The binder, a nanobody, covers a surface of a BrnT family toxin where helices and a connecting loop lie beside a hydrophobic patch of β-strand side chains. No design described here has been made or assayed, and all structures and binding effects are predictions.

Target: MFEWDEEKNRSNIRKHGVGFQTAIRIFEGAVLSWVDERAAYGETRYHSIGQIEGIVFLAVIHTDRAGRTRIISARPANRRERKRYDEEIRKRTEP

Starting binder: EVQLVESGGGLVQAGGSLRLSCVASGIGANLNAMAWYRQPPGNERDWVATILPSLTDYADSVKGRFTVSRDNAKNTLYLQMNSLEPEDTATYYCWDILSGIWGQGTLVTVSS

The two are predicted to dock like this:
Amino acid sequence: MFEWDEEKNRSNIRKHGVGFQTAIRIFEGAVLSWVDERAAYGETRYHSIGQIEGIVFLAVIHTDRAGRTRIISARPANRRERKRYDEEIRKRTEP
Amino acid sequence: EVQLVESGGGLVQAGGSLRLSCVASGIGANLNAMAWYRQPPGNERDWVATILPSLTDYADSVKGRFTVSRDNAKNTLYLQMNSLEPEDTATYYCWDILSGIWGQGTLVTVSS
Repeated sequence: MFEWDEEKNRSNIRKHGVGFQTAIRIFEGAVLSWVDERAAYGETRYHSIGQIEGIVFLAVIHTDRAGRTRIISARPANRRERKRYDEEIRKRTEP
Repeated sequence: EVQLVESGGGLVQAGGSLRLSCVASGIGANLNAMAWYRQPPGNERDWVATILPSLTDYADSVKGRFTVSRDNAKNTLYLQMNSLEPEDTATYYCWDILSGIWGQGTLVTVSS
């Protein structure tokens, strides 16, 4: 289901305080995702904004590898990202 | 703005215990997503523990010895450190993950 480079995970924890095992929990709820157009490699990367228990918002960079989700980085979502998440997710839940 | 103040550091013999405190204050301060880091003398800052609303996580080097907890009524984060070893000597920092604010640090020295 999920995979990652353990050295990247350790670096991410050192920099952002959040490990990838924790970050993947955003996929248990509503996630706002889009394609990361900054990389011109042979694989598509995605930005996903989600939340843990309604309080902690994370921005996760990931890619699809043979049906698995590979986690590249995870960090706290910034104010703009949280606002975008609130606006887009509200649209999904309004009648 | 969030402000974080650590305390409780000091000199302790190997095998001993200390409890560190981190008091959060200021507009928007809360303890929902917090971490402890430490910086050994002459080394880079290293992750110790993270606490979220229903999840705690620890560096392998401290699992079973350190416990993070919080008291929301006092806006205080705790790090209980047991079975201390000389390699635990470091300046310990609390960090508010959501705001990116660091405390000033509290020094823990573990002698053999």

Numbering is sequential along each chain and follows no antibody scheme. Target residues are always identified as such, and all others belong to the binder. Each candidate is made from, and compared with, the best design so far, called the parent.

## Candidate 1

With isoleucine in place of Leu52, in CDR2, predicted affinity improves over the starting binder. Leucine only grazes target Thr22, Ile52 and Val56, whereas isoleucine packs against target Ile52. In CDR3, Leu98 also gains contact with target Pro76. Branching nearer the backbone probably fits this hydrophobic patch better. The mutation is carried forward.

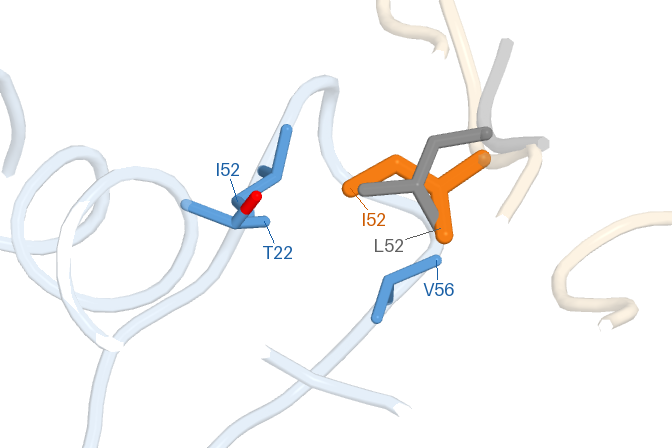
Isoleucine (orange) in place of Leu52 (gray), with target Thr22, Ile52 and Val56 in blue. These views use one predicted model apiece and draw its polar contacts as dashes; the text goes by what most predictions agree on, which may be fewer bonds.

## Candidate 2

In the variant with isoleucine in place of Asn32, the modelled hold on the target is much weaker. Both side chains rest against target Ile55 from CDR1, so the added hydrophobicity brings no new partner. Leu98 loses target Pro76, but the contacts hardly explain so large a decline.

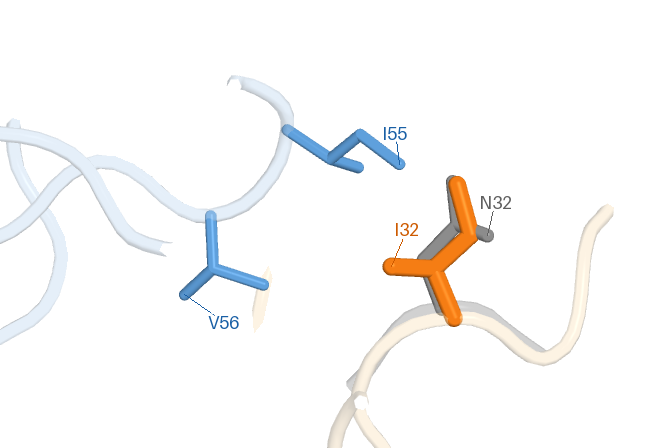
Isoleucine in place of Asn32, with target Ile55 and Val56.

## Candidate 3

Histidine in place of Pro53, in CDR2, is a predicted improvement on the parent. Proline lies against target Glu53, Ile55 and Val56. Histidine gives up the last of these but hydrogen-bonds to target Glu53, as the backbone of Ser54 now does too. Ile52 gains packing with target Val56, while Leu55 leaves target Thr22. Removing proline's backbone constraint may let the loop settle more favorably. This candidate becomes the parent.

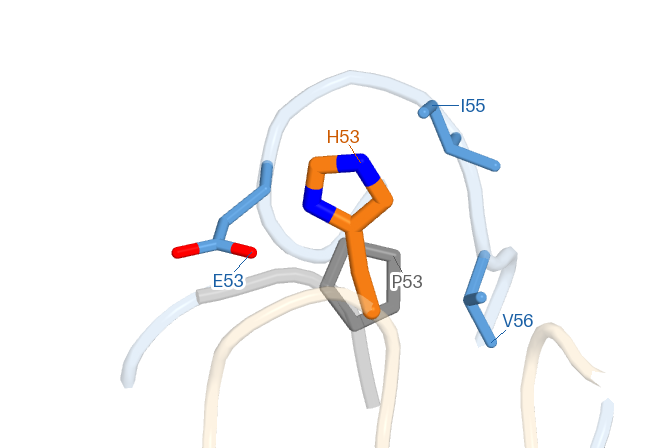
Histidine in place of Pro53, with target Glu53, Ile55 and Val56.

## Candidate 4

Glutamate in place of Leu55, in CDR2, strongly disfavors predicted binding. Leucine lies across target Arg25, Ile52 and Glu53. The variant cannot be placed reliably, so its contacts are unknown. A carboxylate may be poorly suited to a site with hydrophobic and acidic neighbors, despite the nearby arginine.

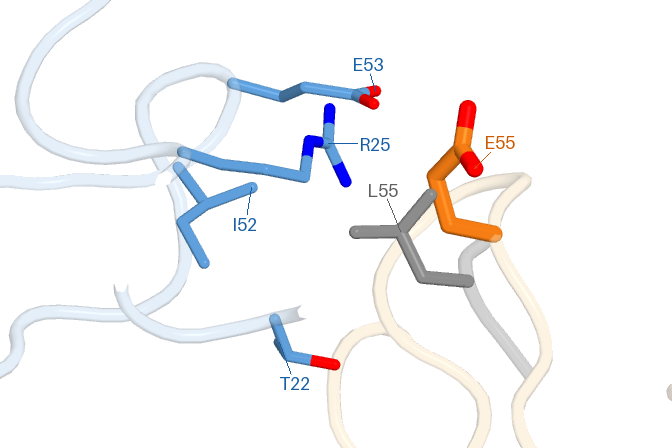
Glutamate in place of Leu55, with target Thr22, Arg25, Ile52 and Glu53.

## Candidate 5

The binder receives asparagine in place of Ser99, and its computed grip stays about as it was. Neither side chain makes a lasting contact with the target, consistent with a CDR3 position that tolerates this polar exchange. The parent keeps serine.

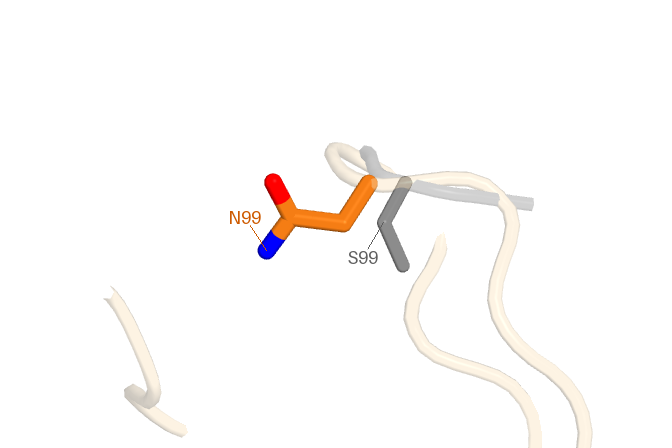
Asparagine in place of Ser99, with no target residue near enough to be drawn.

## Candidate 6

With proline in place of His53 and asparagine in place of Ser99, expected affinity is lower. Proline regains target Val56, but the hydrogen bonds from position 53 and the Ser54 backbone to target Glu53 disappear. Ile97 loses target Pro76, while Ser54 and Trp95 gain packing with target Glu53 and Gly17, respectively. Asn99 has no stable contact and is neutral alone, which points to proline as the cause. The pair is not kept.

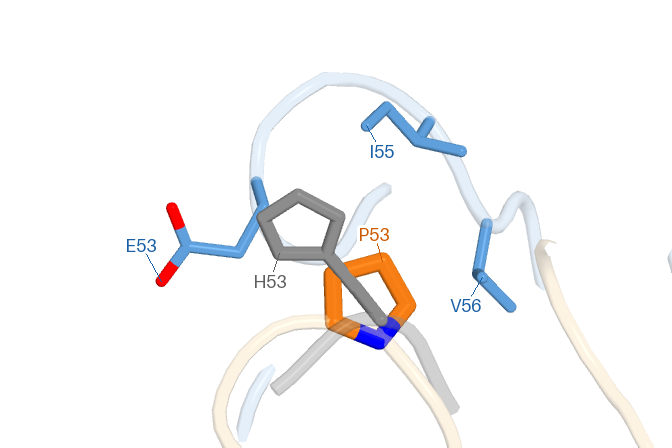
Proline in place of His53, with target Glu53, Ile55 and Val56.

## Candidate 7

With valine in place of Ile52 and glycine in place of Ser54, predicted affinity is greatly diminished. The shorter valine keeps target Val56 but exchanges target Val18 and Ile52 for target Thr22, while Ile97 picks up target Val18. Glycine makes neither of serine's hydrogen bonds to target Glu53, and the His53 bond also goes. Poorer packing and a more flexible loop could both contribute, and their effects cannot be separated.

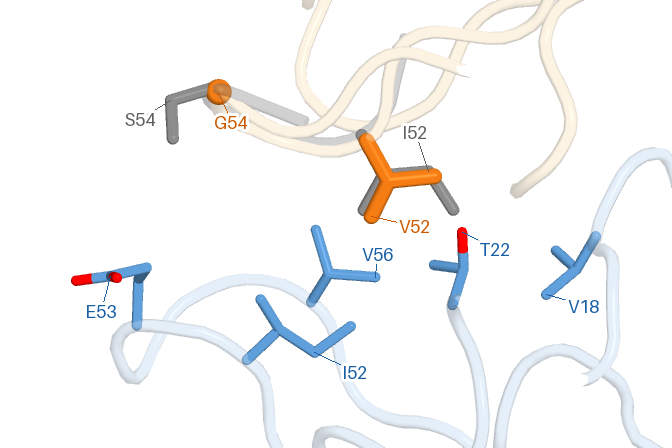
Valine in place of Ile52 and glycine in place of Ser54, with target Val18, Thr22, Ile52, Glu53 and Val56.

## Candidate 8

In the variant with phenylalanine in place of Ile97, in CDR3, the modelled hold is weaker. Isoleucine contacts target Gly17 and Pro76, whereas the ring reaches target His16, Val18, Val56, Leu58 and Pro76. His53, however, loses its hydrogen bond to target Glu53, suggesting that extra bulk here disturbs the seating of CDR2.

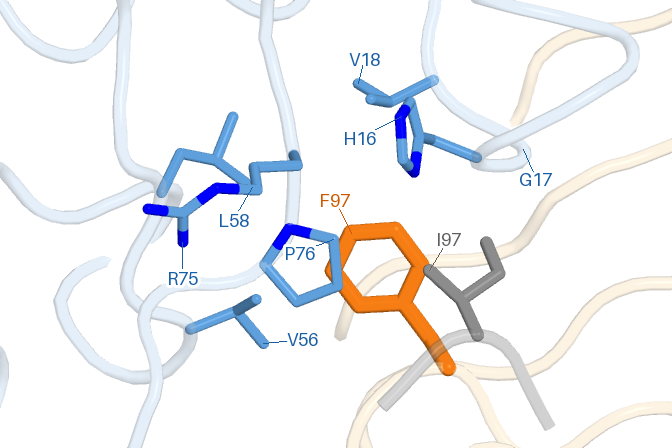
Phenylalanine in place of Ile97, with target residues including His16, Gly17, Val18, Val56, Leu58 and Pro76.

## Candidate 9

Glutamate in place of Trp95, in CDR3, is a large predicted regression from the parent. Tryptophan leans on target His16, while glutamate merely brushes target Gly17. Framework Tyr37 loses its hydrogen bond to the backbone of target Arg14, and Ile97 loses target Pro76. A partly buried charge without a partner could account for this wider disruption.

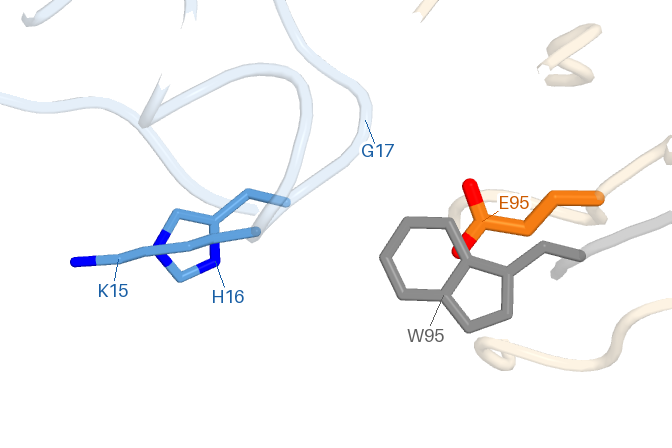
Glutamate in place of Trp95, with target Lys15, His16 and Gly17.

## Candidate 10

Lysine in place of Ser54, together with phenylalanine in place of Leu55, disfavors computed binding. Phenylalanine keeps leucine's partners, target Arg25, Ile52 and Glu53. Lysine finds no stable contact despite its complementary charge, and target Glu53 loses its hydrogen bonds to positions 53 and 54. That loss is a plausible cause, although neither mutation is examined alone.

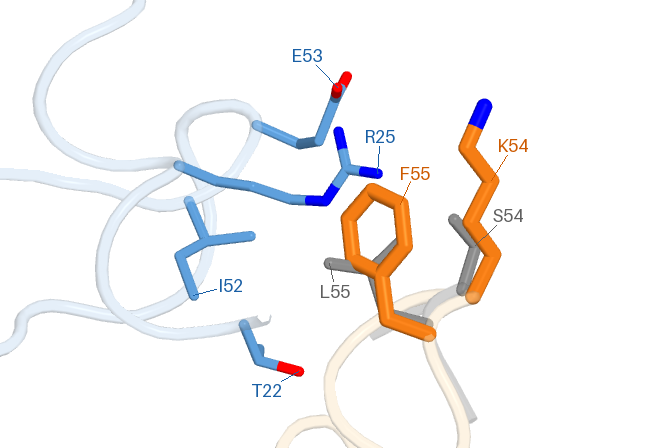
Lysine in place of Ser54 and phenylalanine in place of Leu55, with target Thr22, Arg25, Ile52 and Glu53.

## Candidate 11

The binder receives proline in place of Ala33, in CDR1, and its predicted grip loosens sharply. Both residues touch target Val56, and the losses lie elsewhere. His53 and the Ser54 backbone no longer hydrogen-bond to target Glu53, and Leu98 leaves target Pro76. Proline restricts the backbone and lacks an amide hydrogen, so it may distort the neighboring loops.

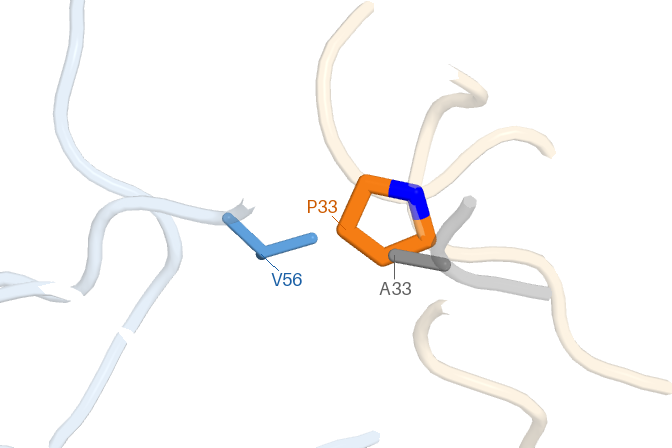
Proline in place of Ala33, with target Val56.

## Candidate 12

With valine in place of His53 and asparagine in place of Ser99, expected affinity is higher. Valine forgoes histidine's hydrogen bond but keeps the packing with target Glu53 and Ile55 and adds target Val56. Asn99 again has no stable contact and is neutral alone, so valine is probably responsible. It touches the same residues as proline, perhaps without straining the loop. Both mutations are carried forward.

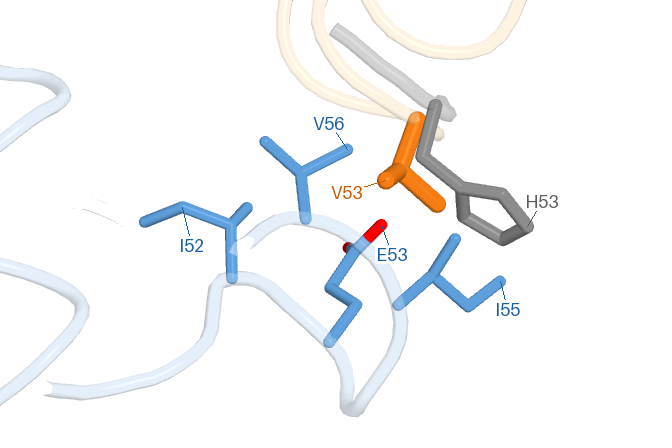
Valine in place of His53, with target Ile52, Glu53, Ile55 and Val56.

## Candidate 13

With leucine in place of Val53, predicted affinity falls below that of the parent. Leucine adds target Ile52 to valine's partners, but the binder's own Ile52 loses that same contact. Ala33 also leaves target Val56, and the Ser54 backbone bond to target Glu53 breaks. The longer side chain appears to crowd out its neighbors.

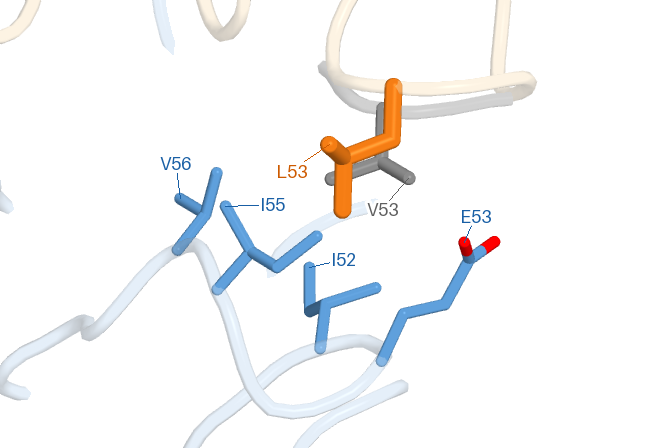
Leucine in place of Val53, with target Ile52, Glu53, Ile55 and Val56.

## Candidate 14

In the variant with leucine in place of Trp95, the modelled hold is essentially unchanged. In this parent, tryptophan only skims target His16. Leucine makes no persistent contact, and Ile97 loses target Pro76 at no evident cost. The large ring therefore seems dispensable, although the parent retains it.

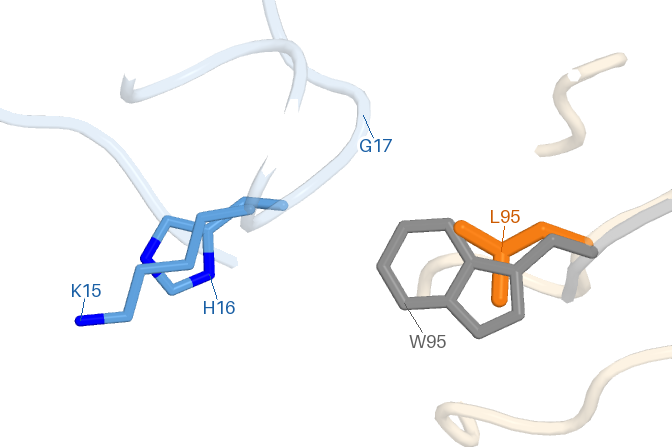
Leucine in place of Trp95, with target Lys15, His16 and Gly17.

## Candidate 15

Alanine in place of Val53 brings no clear predicted change from the parent. Alanine keeps target Glu53 and Ile55 but not target Val56, while Asn32 loses target Ile55 and Leu55 loses target Glu53. This tolerance suggests that a compact residue other than proline matters more here than the contact with target Val56. Valine stays.

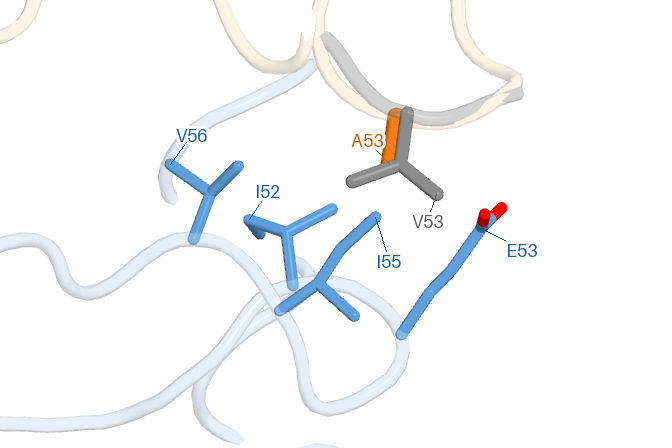
Alanine in place of Val53, with target Ile52, Glu53, Ile55 and Val56.

## Candidate 16

Histidine in place of Trp95 has a roughly neutral influence on computed binding. The marginal contact with target His16 disappears, and nothing stable replaces it. With both leucine and histidine tolerated, the earlier glutamate penalty more likely reflects negative charge than the missing tryptophan, though that comparison involves a different parent. The mutation is not kept.

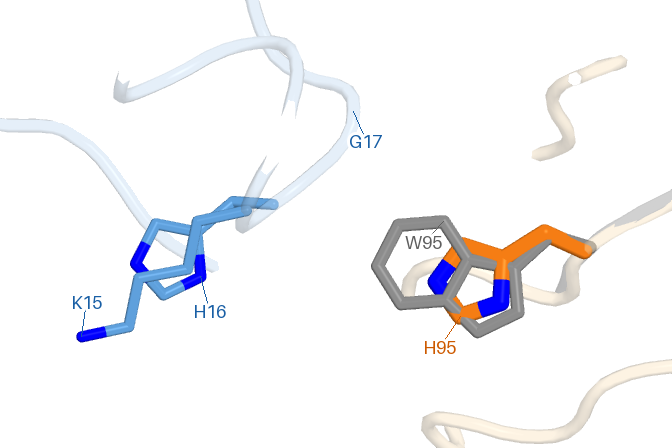
Histidine in place of Trp95, with target Lys15, His16 and Gly17.

## Candidate 17

The binder receives serine in place of Thr50 and methionine in place of Ile97, and its predicted grip remains about the same. Serine preserves the CDR2 hydrogen bond to the backbone of target Gly17. Methionine still touches that glycine and trades target Pro76 for target Val18. Keeping a hydroxyl and a nonaromatic hydrophobic chain appears sufficient. The parent is retained.

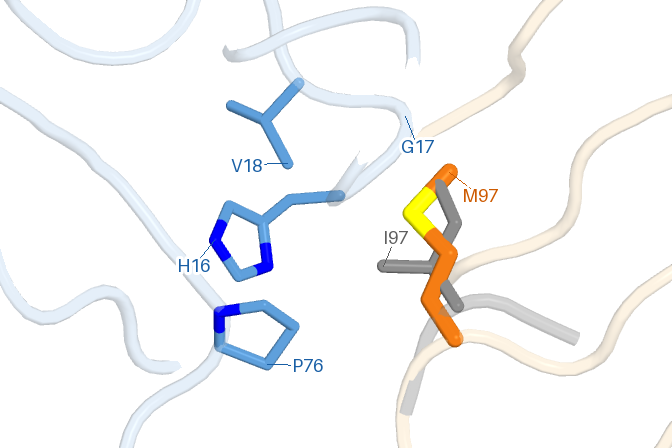
Methionine in place of Ile97, with target His16, Gly17, Val18 and Pro76.

## The resulting design

Candidate 12 is the best design overall. It carries isoleucine in place of Leu52, valine in place of Pro53 and asparagine in place of Ser99. Its predicted binding is far better than that of the starting binder, and its interface is modelled with confidence.

Final binder: EVQLVESGGGLVQAGGSLRLSCVASGIGANLNAMAWYRQPPGNERDWVATIIVSLTDYADSVKGRFTVSRDNAKNTLYLQMNSLEPEDTATYYCWDILNGIWGQGTLVTVSS

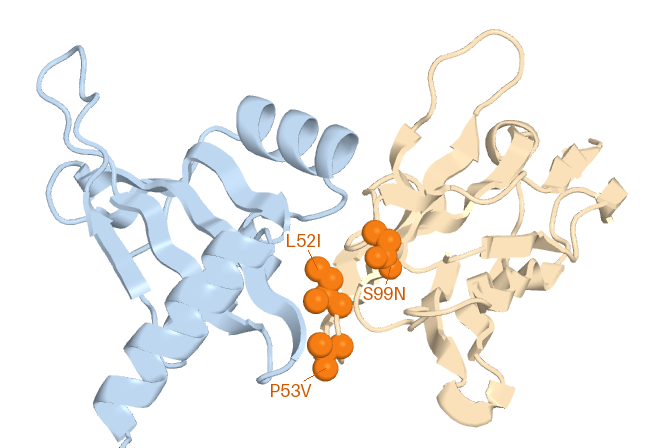
The final complex, with the target in pale blue, the binder in pale orange and the side chains that differ from the start as orange spheres.

The predictions favor a binder whose CDR2 fits closely against the target's hydrophobic strand patch and the adjoining target Glu53. Isoleucine suits position 52, where it meets target Val18, Ile52 and Val56, and a compact valine or alanine suits position 53. Ser54 supplies hydrogen bonds to target Glu53, and Leu55 provides nonpolar packing beside it.

Around this core, the favored designs keep Asn32 on target Ile55, Ala33 on target Val56, and aliphatic side chains at 97 and 98 on target Pro76. A hydroxyl at position 50 serves the backbone of target Gly17. Framework Tyr37 hydrogen-bonds to the backbone of target Ile13, Arg14 and Gly17, and Trp47 covers target Ile13, although neither framework residue is varied. Positions 95 and 99 contribute little direct contact.

The predictions disfavor glutamate at 55 or 95, proline at 33 or 53, isoleucine at 32, and the added bulk of leucine at 53 or phenylalanine at 97. Both paired mutations that remove Ser54 also fare poorly. On this surface, a side chain that touches more of the target can still lower predicted affinity when nearby interactions are lost.